Biochemist: The target is a Knr4/Smi1-like domain-containing protein from Deinococcus, possibly just one domain of it: MSGIARAWERIEAWYAAQNAADRLLPGATPEQITALEGFLGFALPAELNESLLRHDGSQEGGWPTGTLLGTAGIQSEADTWRDLLGRGMFAGNADHDASEGRDEIRRGWWAHGWIPLDADGAGNGAAIDTTPGPAGRAGQVIDMDHEVGPSGPQHPTLAAYLHAIADRLDAGELVMDAGELTEAPGT

The starting binder is a nanobody: QVQLQESGGGLVQAGGSLRLSCAASGTIFRILTMGWYRQAPGKERELVASIMSRGTTYYADSVKGRFTISRDNAKNTVYLQMNSLKPEDTAVYYCAVLGVSPDDGGLVKLYWGQGTQVTVSS

Predicted complex (target, then binder):
């Protein structure tokens, strides 16, 4: 059993225990995967392909970080950030934040090889970095903060990201309230 | 929906000044970076200046030292003070707002104003 499948079993068990299994969307079709790859211009990392075939994201607000993006959300978010990169909106920010050639994350506020993974509803989210800096790993999970820029990597792989989500759920850090995950009192 | 209301364009002689403003309103959770783009006839729309919510600014080389961008976060308004105007600054100026709205599923989107004409005569 893959690390992706093992992480999802943990997450699914928590959601089922909360009577919230419907907050995890059904798996993407192969056609949805192909369309997303056509938009991105490259094949998905194997871990992301496996994950999306199991769940095509979550309902809005149904994930510990806000929303886990499915194929449509990934494309929408990547389209926006790629458009902003091409329009130069963050051109002045590129030099004062990111890794410098010898670090884990390439310089810049966005890169075409970054795949949006989740969204917090406040302009931030995690992304899978397929074009890391010289000290990084392809497939690493980074954070993108709309004010500060990229940081991390927070996880070396998507499987590690999903296991960290499962760890938060199992630790009781979150509660399901009216169909949305919120921080448990006192955390 | 998000709405952007631009004002302050017009005709001015070279060496003159104008101040553009753009107020964002409607159903929006959060406004992120705001900025001004311009498009001269037959040219691509280009970034003039941008400002992040915490005040970090960027200026195109062609306007640096002459234009000043600022914002009032309480009013969701961005301003562009344009001094020492040149005929080459003649363009339609567009307010651009990067924001998060419930109408877009909580995802980040770029919103555009209708544009305001700036004409600098020699």

Where do they meet?

Structural biologist: All structures and outcomes here are computed predictions, not assay results. Numbering runs sequentially along each chain, with no antibody scheme. The binder's CDR3 loop lies along a target helix bearing E77, T80 and L84. Its framework covers target R87 and M89, CDR1 reaches target A122 and H146, and CDR2 hydrogen-bonds to target E147. Each round starts from the baseline, the best design so far.

Biochemist: What do T33F and L110W do?

Structural biologist: Binder T33 rests on target M89, and binder L110 on target L84. Predicted binding is much weaker, and no reliable pose emerges. The rings may crowd this hydrophobic patch.

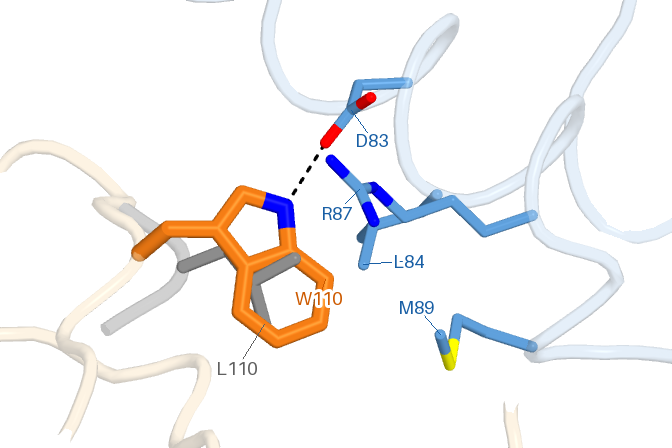
L110W near target L84 and R87, with the old side chain gray, the new one orange and target residues blue. Throughout, dashed lines are the polar contacts of just the one model drawn; only those that persist from model to model count as bonds in the text.

Biochemist: And L32Q with L107S?

Structural biologist: These leucines, in CDR1 and CDR3, touch target H146 and E77 respectively. The pair is predicted to diminish binding sharply. The pose is uncertain, but polar replacements could sacrifice useful packing.

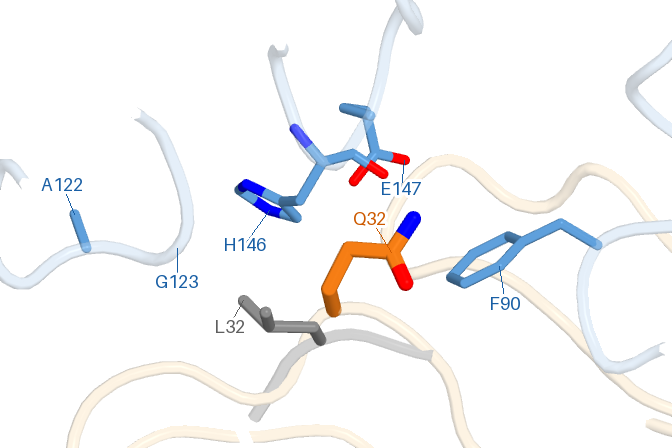
L32Q, overlaid on the earlier pose, near target H146 and E147.

Biochemist: What about L32S and V108A?

Structural biologist: Binder L32 meets target H146, while binder V108 lies against target T80 and G123 and bonds to that threonine through its backbone. Predicted binding is greatly reduced. The serine hydrogen-bonds to the backbone of target H146, and the alanine touches target G123 and H146. However, the bond to target T80 disappears, as do binder S53's bonds to target E147, probably outweighing the gains.

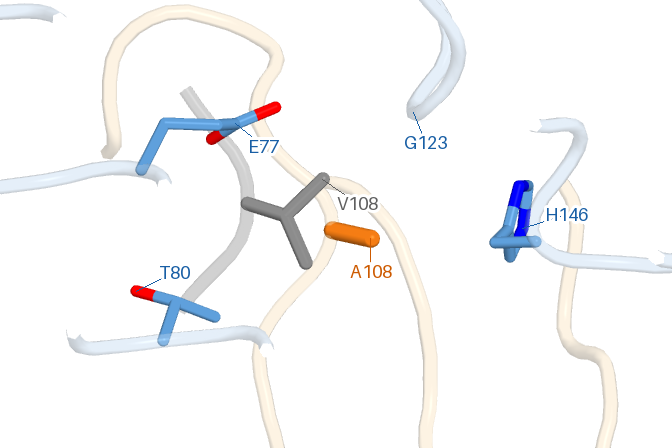
V108A beside target T80, G123 and H146.

Biochemist: How do T56Y, K109N and L110I fare?

Structural biologist: Binder T56 grazes target H96, the lysine hydrogen-bonds to target S76, and the leucine covers target L84. This is expected to be a far weaker binder. With no dependable pose, a loosened grip on the helix is only a guess.

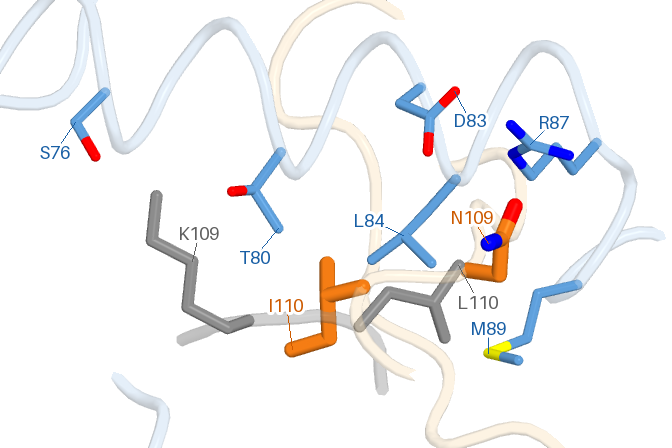
L110I and K109N, overlaid on the earlier pose, near target S76 and L84.

Biochemist: And S50G, S53L and L110Y?

Structural biologist: Binder S50 skims target M89, binder S53 hydrogen-bonds to target E147, and the leucine meets target L84. Predicted binding is much weaker, and the placement is unclear. Losing binder S53's hydroxyl, a good partner for a carboxylate, may contribute.

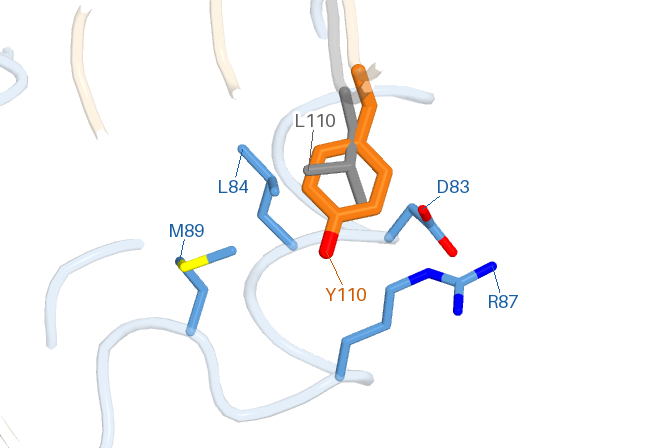
L110Y near target L84, R87 and M89.

Biochemist: What happens with V100Y and L107I?

Structural biologist: In CDR3, the valine sits against target G121 and the leucine against target E77. Predicted binding is heavily reduced. No trustworthy pose shows why, though tyrosine may be too bulky so near the target's backbone.

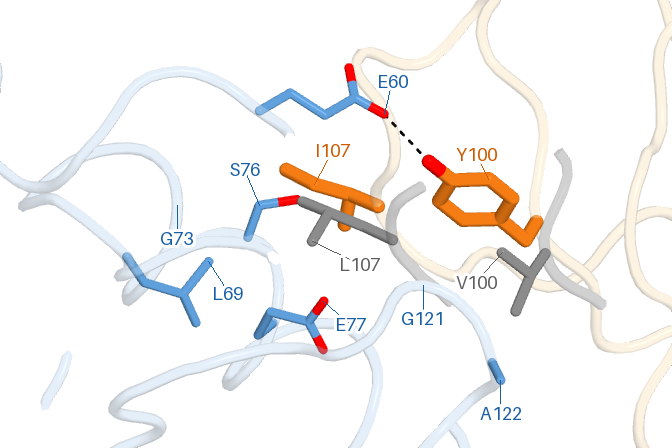
L107I and V100Y with target E77, G121 and A122.

Biochemist: What about V100I with V108S?

Structural biologist: The first valine touches target G121, the second target T80 and G123. This pair is predicted to boost binding and becomes the baseline. The isoleucine meets target A122, the serine makes backbone hydrogen bonds to target E77 as well as T80, and binder L107 gains target G73. A small polar residue may let CDR3 settle against the helix, though neither substitution is tested alone.

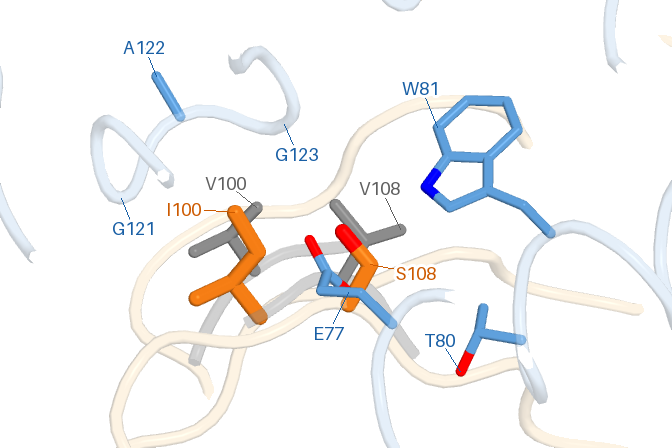
V108S and V100I with target E77, T80 and A122.

Biochemist: And M52Y with L107Y?

Structural biologist: Binder M52, in CDR2, now contacts target F90 and E147, and the leucine spans target G73 and E77. Predicted binding is weaker. Binder Y52 lies against target H146 and E147, and binder Y107 against target G73 and S76. Giving up packing on target F90 and E77 may cost more than the new contacts return.

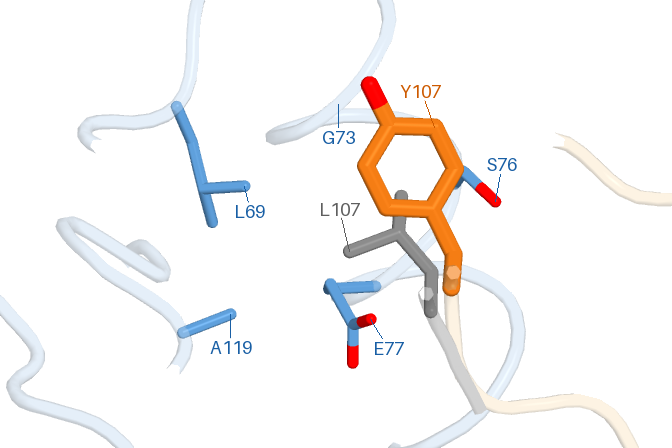
L107Y beside target G73, S76 and E77.

Biochemist: How about T33W, A96V and L98H?

Structural biologist: The threonine contacts target M89, the alanine only brushes it, and the CDR3 leucine meets target L84. Together they are predicted to diminish binding greatly. The tryptophan spreads across target L84, M89, F90 and W109, and the other positions keep their partners, but binder S53 loses its backbone bond to target E147. Added bulk may nudge CDR2 out of position.

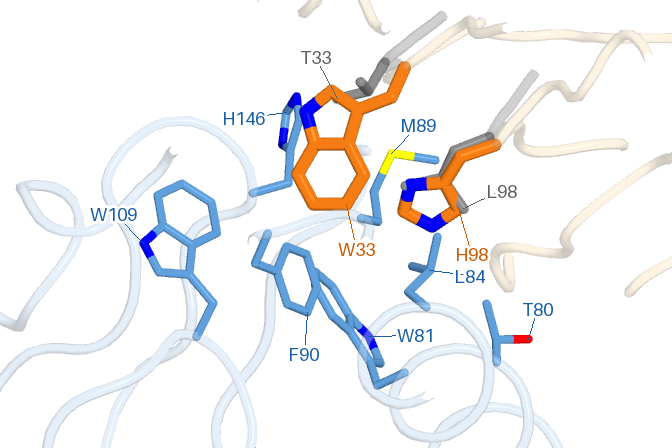
T33W and L98H among target L84, M89, F90 and W109.

Biochemist: What do L107I and S108V do?

Structural biologist: The leucine covers target G73 and E77, and the serine's backbone bonds to target E77 and T80. Predicted binding is far weaker. The isoleucine loses target G73, while the restored valine touches target G123 but drops the bond to target E77. That reverses contacts gained in round seven, suggesting they matter.

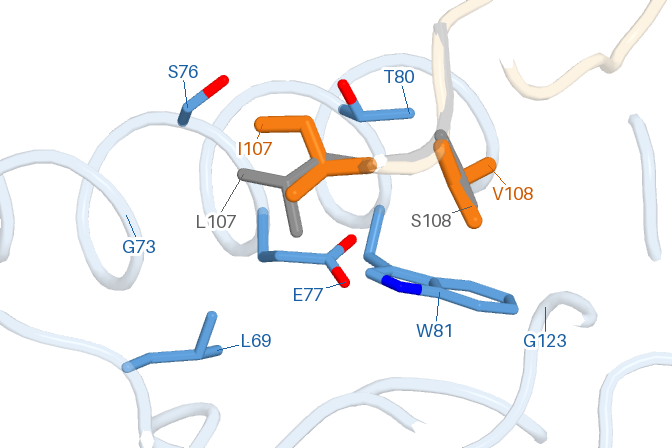
S108V and L107I along target G73, E77 and T80.

Biochemist: And L98W with S108F?

Structural biologist: Both face the helix, the leucine at target L84 and the serine at target E77 and T80. The variant is expected to be a much weaker binder. Its pose is unresolved; perhaps large rings cannot fit between loop and helix.

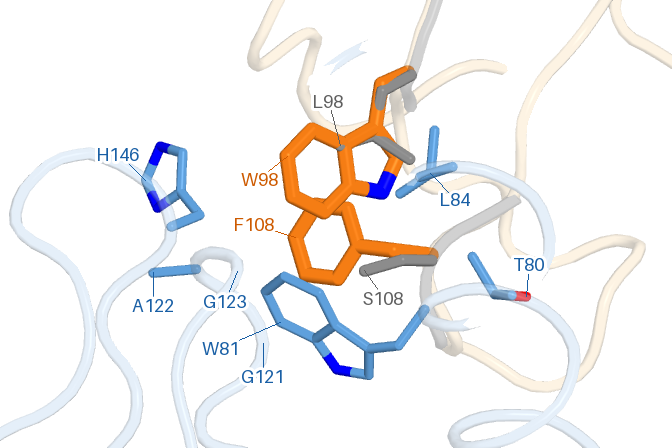
S108F and L98W near target T80, W81 and L84.

Biochemist: What about L32H and R54K?

Structural biologist: The leucine touches target H146, and the CDR2 arginine holds target E147 through a salt bridge, a backbone bond and packing. Predicted binding is sharply reduced. The pose shifts, and although the histidine still meets target H146, the lysine scarcely reaches target E147. Positive charge alone seems insufficient.

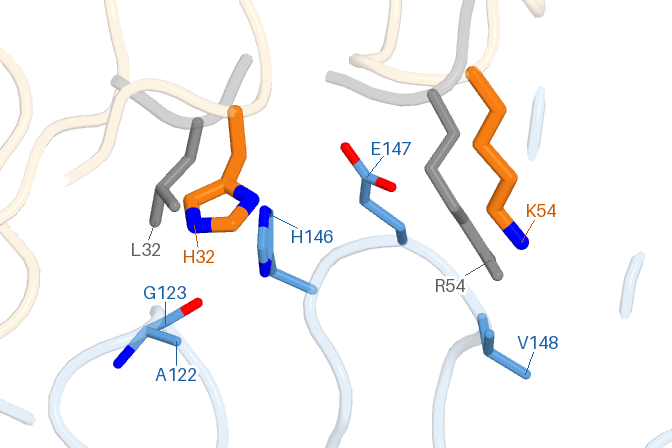
L32H and R54K beside target H146 and E147.

Biochemist: How do R30K, Y58K and L107H fare?

Structural biologist: The arginine leans on target A122, the tyrosine on target A91 and G92, and the leucine on target G73 and E77. Predicted binding is much weaker. Without a credible pose, the contacts cannot explain it.

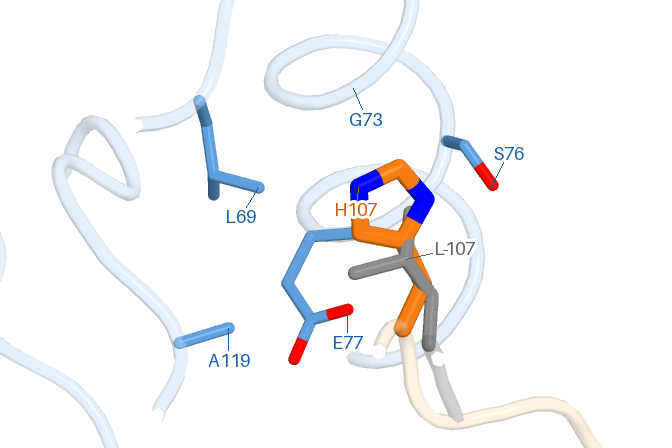
L107H near target G73, S76 and E77.

Biochemist: And T33F, Y58F and I100F?

Structural biologist: The threonine meets target M89, the tyrosine target A91 and G92, and the isoleucine target A122. These are predicted to diminish binding severely. Each ring finds packing nearby, and binder T56 gains bonds to target E147. Yet binder S53 and S108 lose backbone bonds to target E147 and E77 respectively, so the extra bulk may disturb both loops.

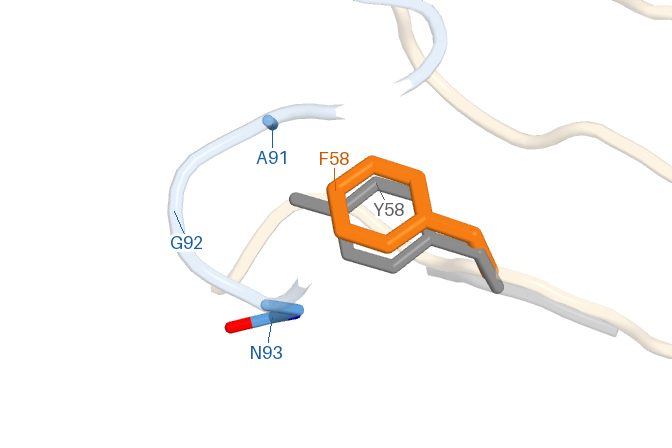
Y58F beside target A91, G92 and N93.

Biochemist: What happens with I100H, G105E and L107I?

Structural biologist: The isoleucine touches target A122, the glycine grazes target E60, and the leucine covers target G73 and E77. Predicted binding is greatly reduced. The pose is doubtful, but a new glutamate near target E60 could be repelled.

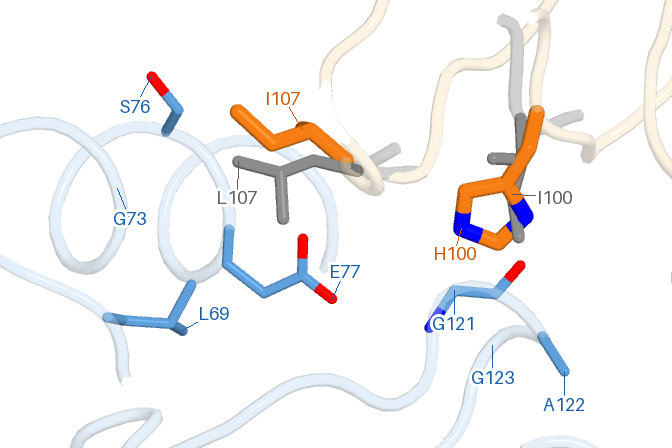
I100H and L107I near target G73, E77 and A122.

Biochemist: What about F29R, T33I and M52F?

Structural biologist: Binder F29, in CDR1, has no consistent partner. The threonine meets target M89, and the methionine target F90 and E147. Predicted binding is improved, making this the baseline. The arginine forms a salt bridge with target E60, the isoleucine keeps target M89, and binder F52 adds target H146 while retaining target F90, which tyrosine there does not. Binder S53 also gains a hydrogen bond to target H146, and binder R54 a salt bridge to target D145. Charge pairing and hydrophobic fit may both help, but the credit cannot be divided.

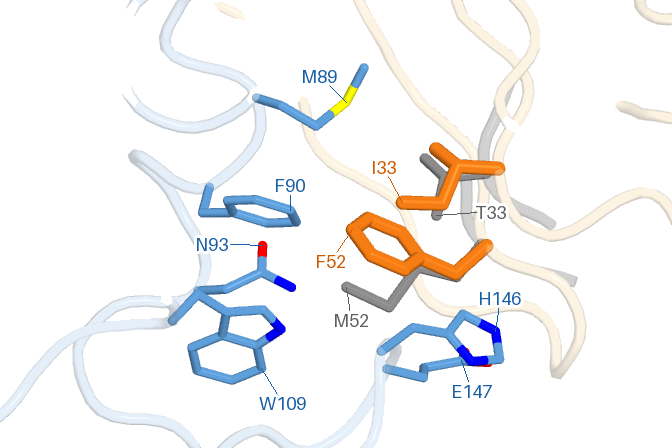
M52F and T33I among target M89, F90, H146 and E147.

Biochemist: And R54K with I100Q?

Structural biologist: The arginine bridges target D145 and E147, while the isoleucine now only brushes target G121 and G123. This is expected to be a far weaker binder. The glutamine touches target G121, and the lysine keeps its backbone bond to target E147 but neither salt bridge. Binder S53 and G55 lose backbone bonds to that glutamate too. Arginine's broad guanidinium group may organize this network, though the glutamine could share the blame.

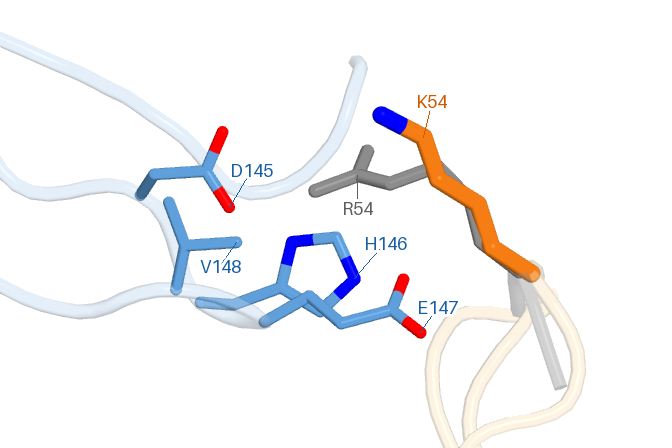
R54K beside target D145 and E147.

Biochemist: Which design comes out best?

Structural biologist: The one from round sixteen, carrying F29R, T33I, M52F, V100I and V108S. Its modelled interface is confident, and predicted binding is much stronger than at the start. Its sequence is: QVQLQESGGGLVQAGGSLRLSCAASGTIRRILIMGWYRQAPGKERELVASIFSRGTTYYADSVKGRFTISRDNAKNTVYLQMNSLKPEDTAVYYCAVLGISPDDGGLSKLYWGQGTQVTVSS

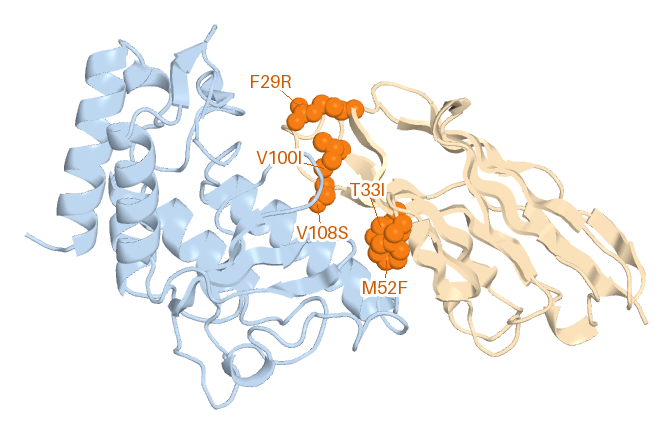
The whole final complex, with the target pale blue, the binder pale orange and side chains that differ from the start as orange spheres.

Biochemist: So what does this target want from a binder?

Structural biologist: The predictions favor arginines facing its acidic residues: binder R29 at target E60, and binder R54 at target D145 and E147. They also favor keeping the hydrogen bonds from binder S53 through T56 around target E147. Along the helix, they prefer a small polar residue at binder position 108, with leucines at 98, 107 and 110. Binder I33 and F52 supply hydrophobic surfaces for target M89 and F90, while the framework's Y37, L47 and W112 cover target R87 and M89.

They disfavor large aromatics at binder positions 33, 98, 100, 108 and 110, lysine at 54, polar residues at 32, and the replacements tried at 107. Because substitutions always come in groups, these preferences are inferences. The recurring warning is to avoid extra packing that costs backbone hydrogen bonds to target E147 or the helix.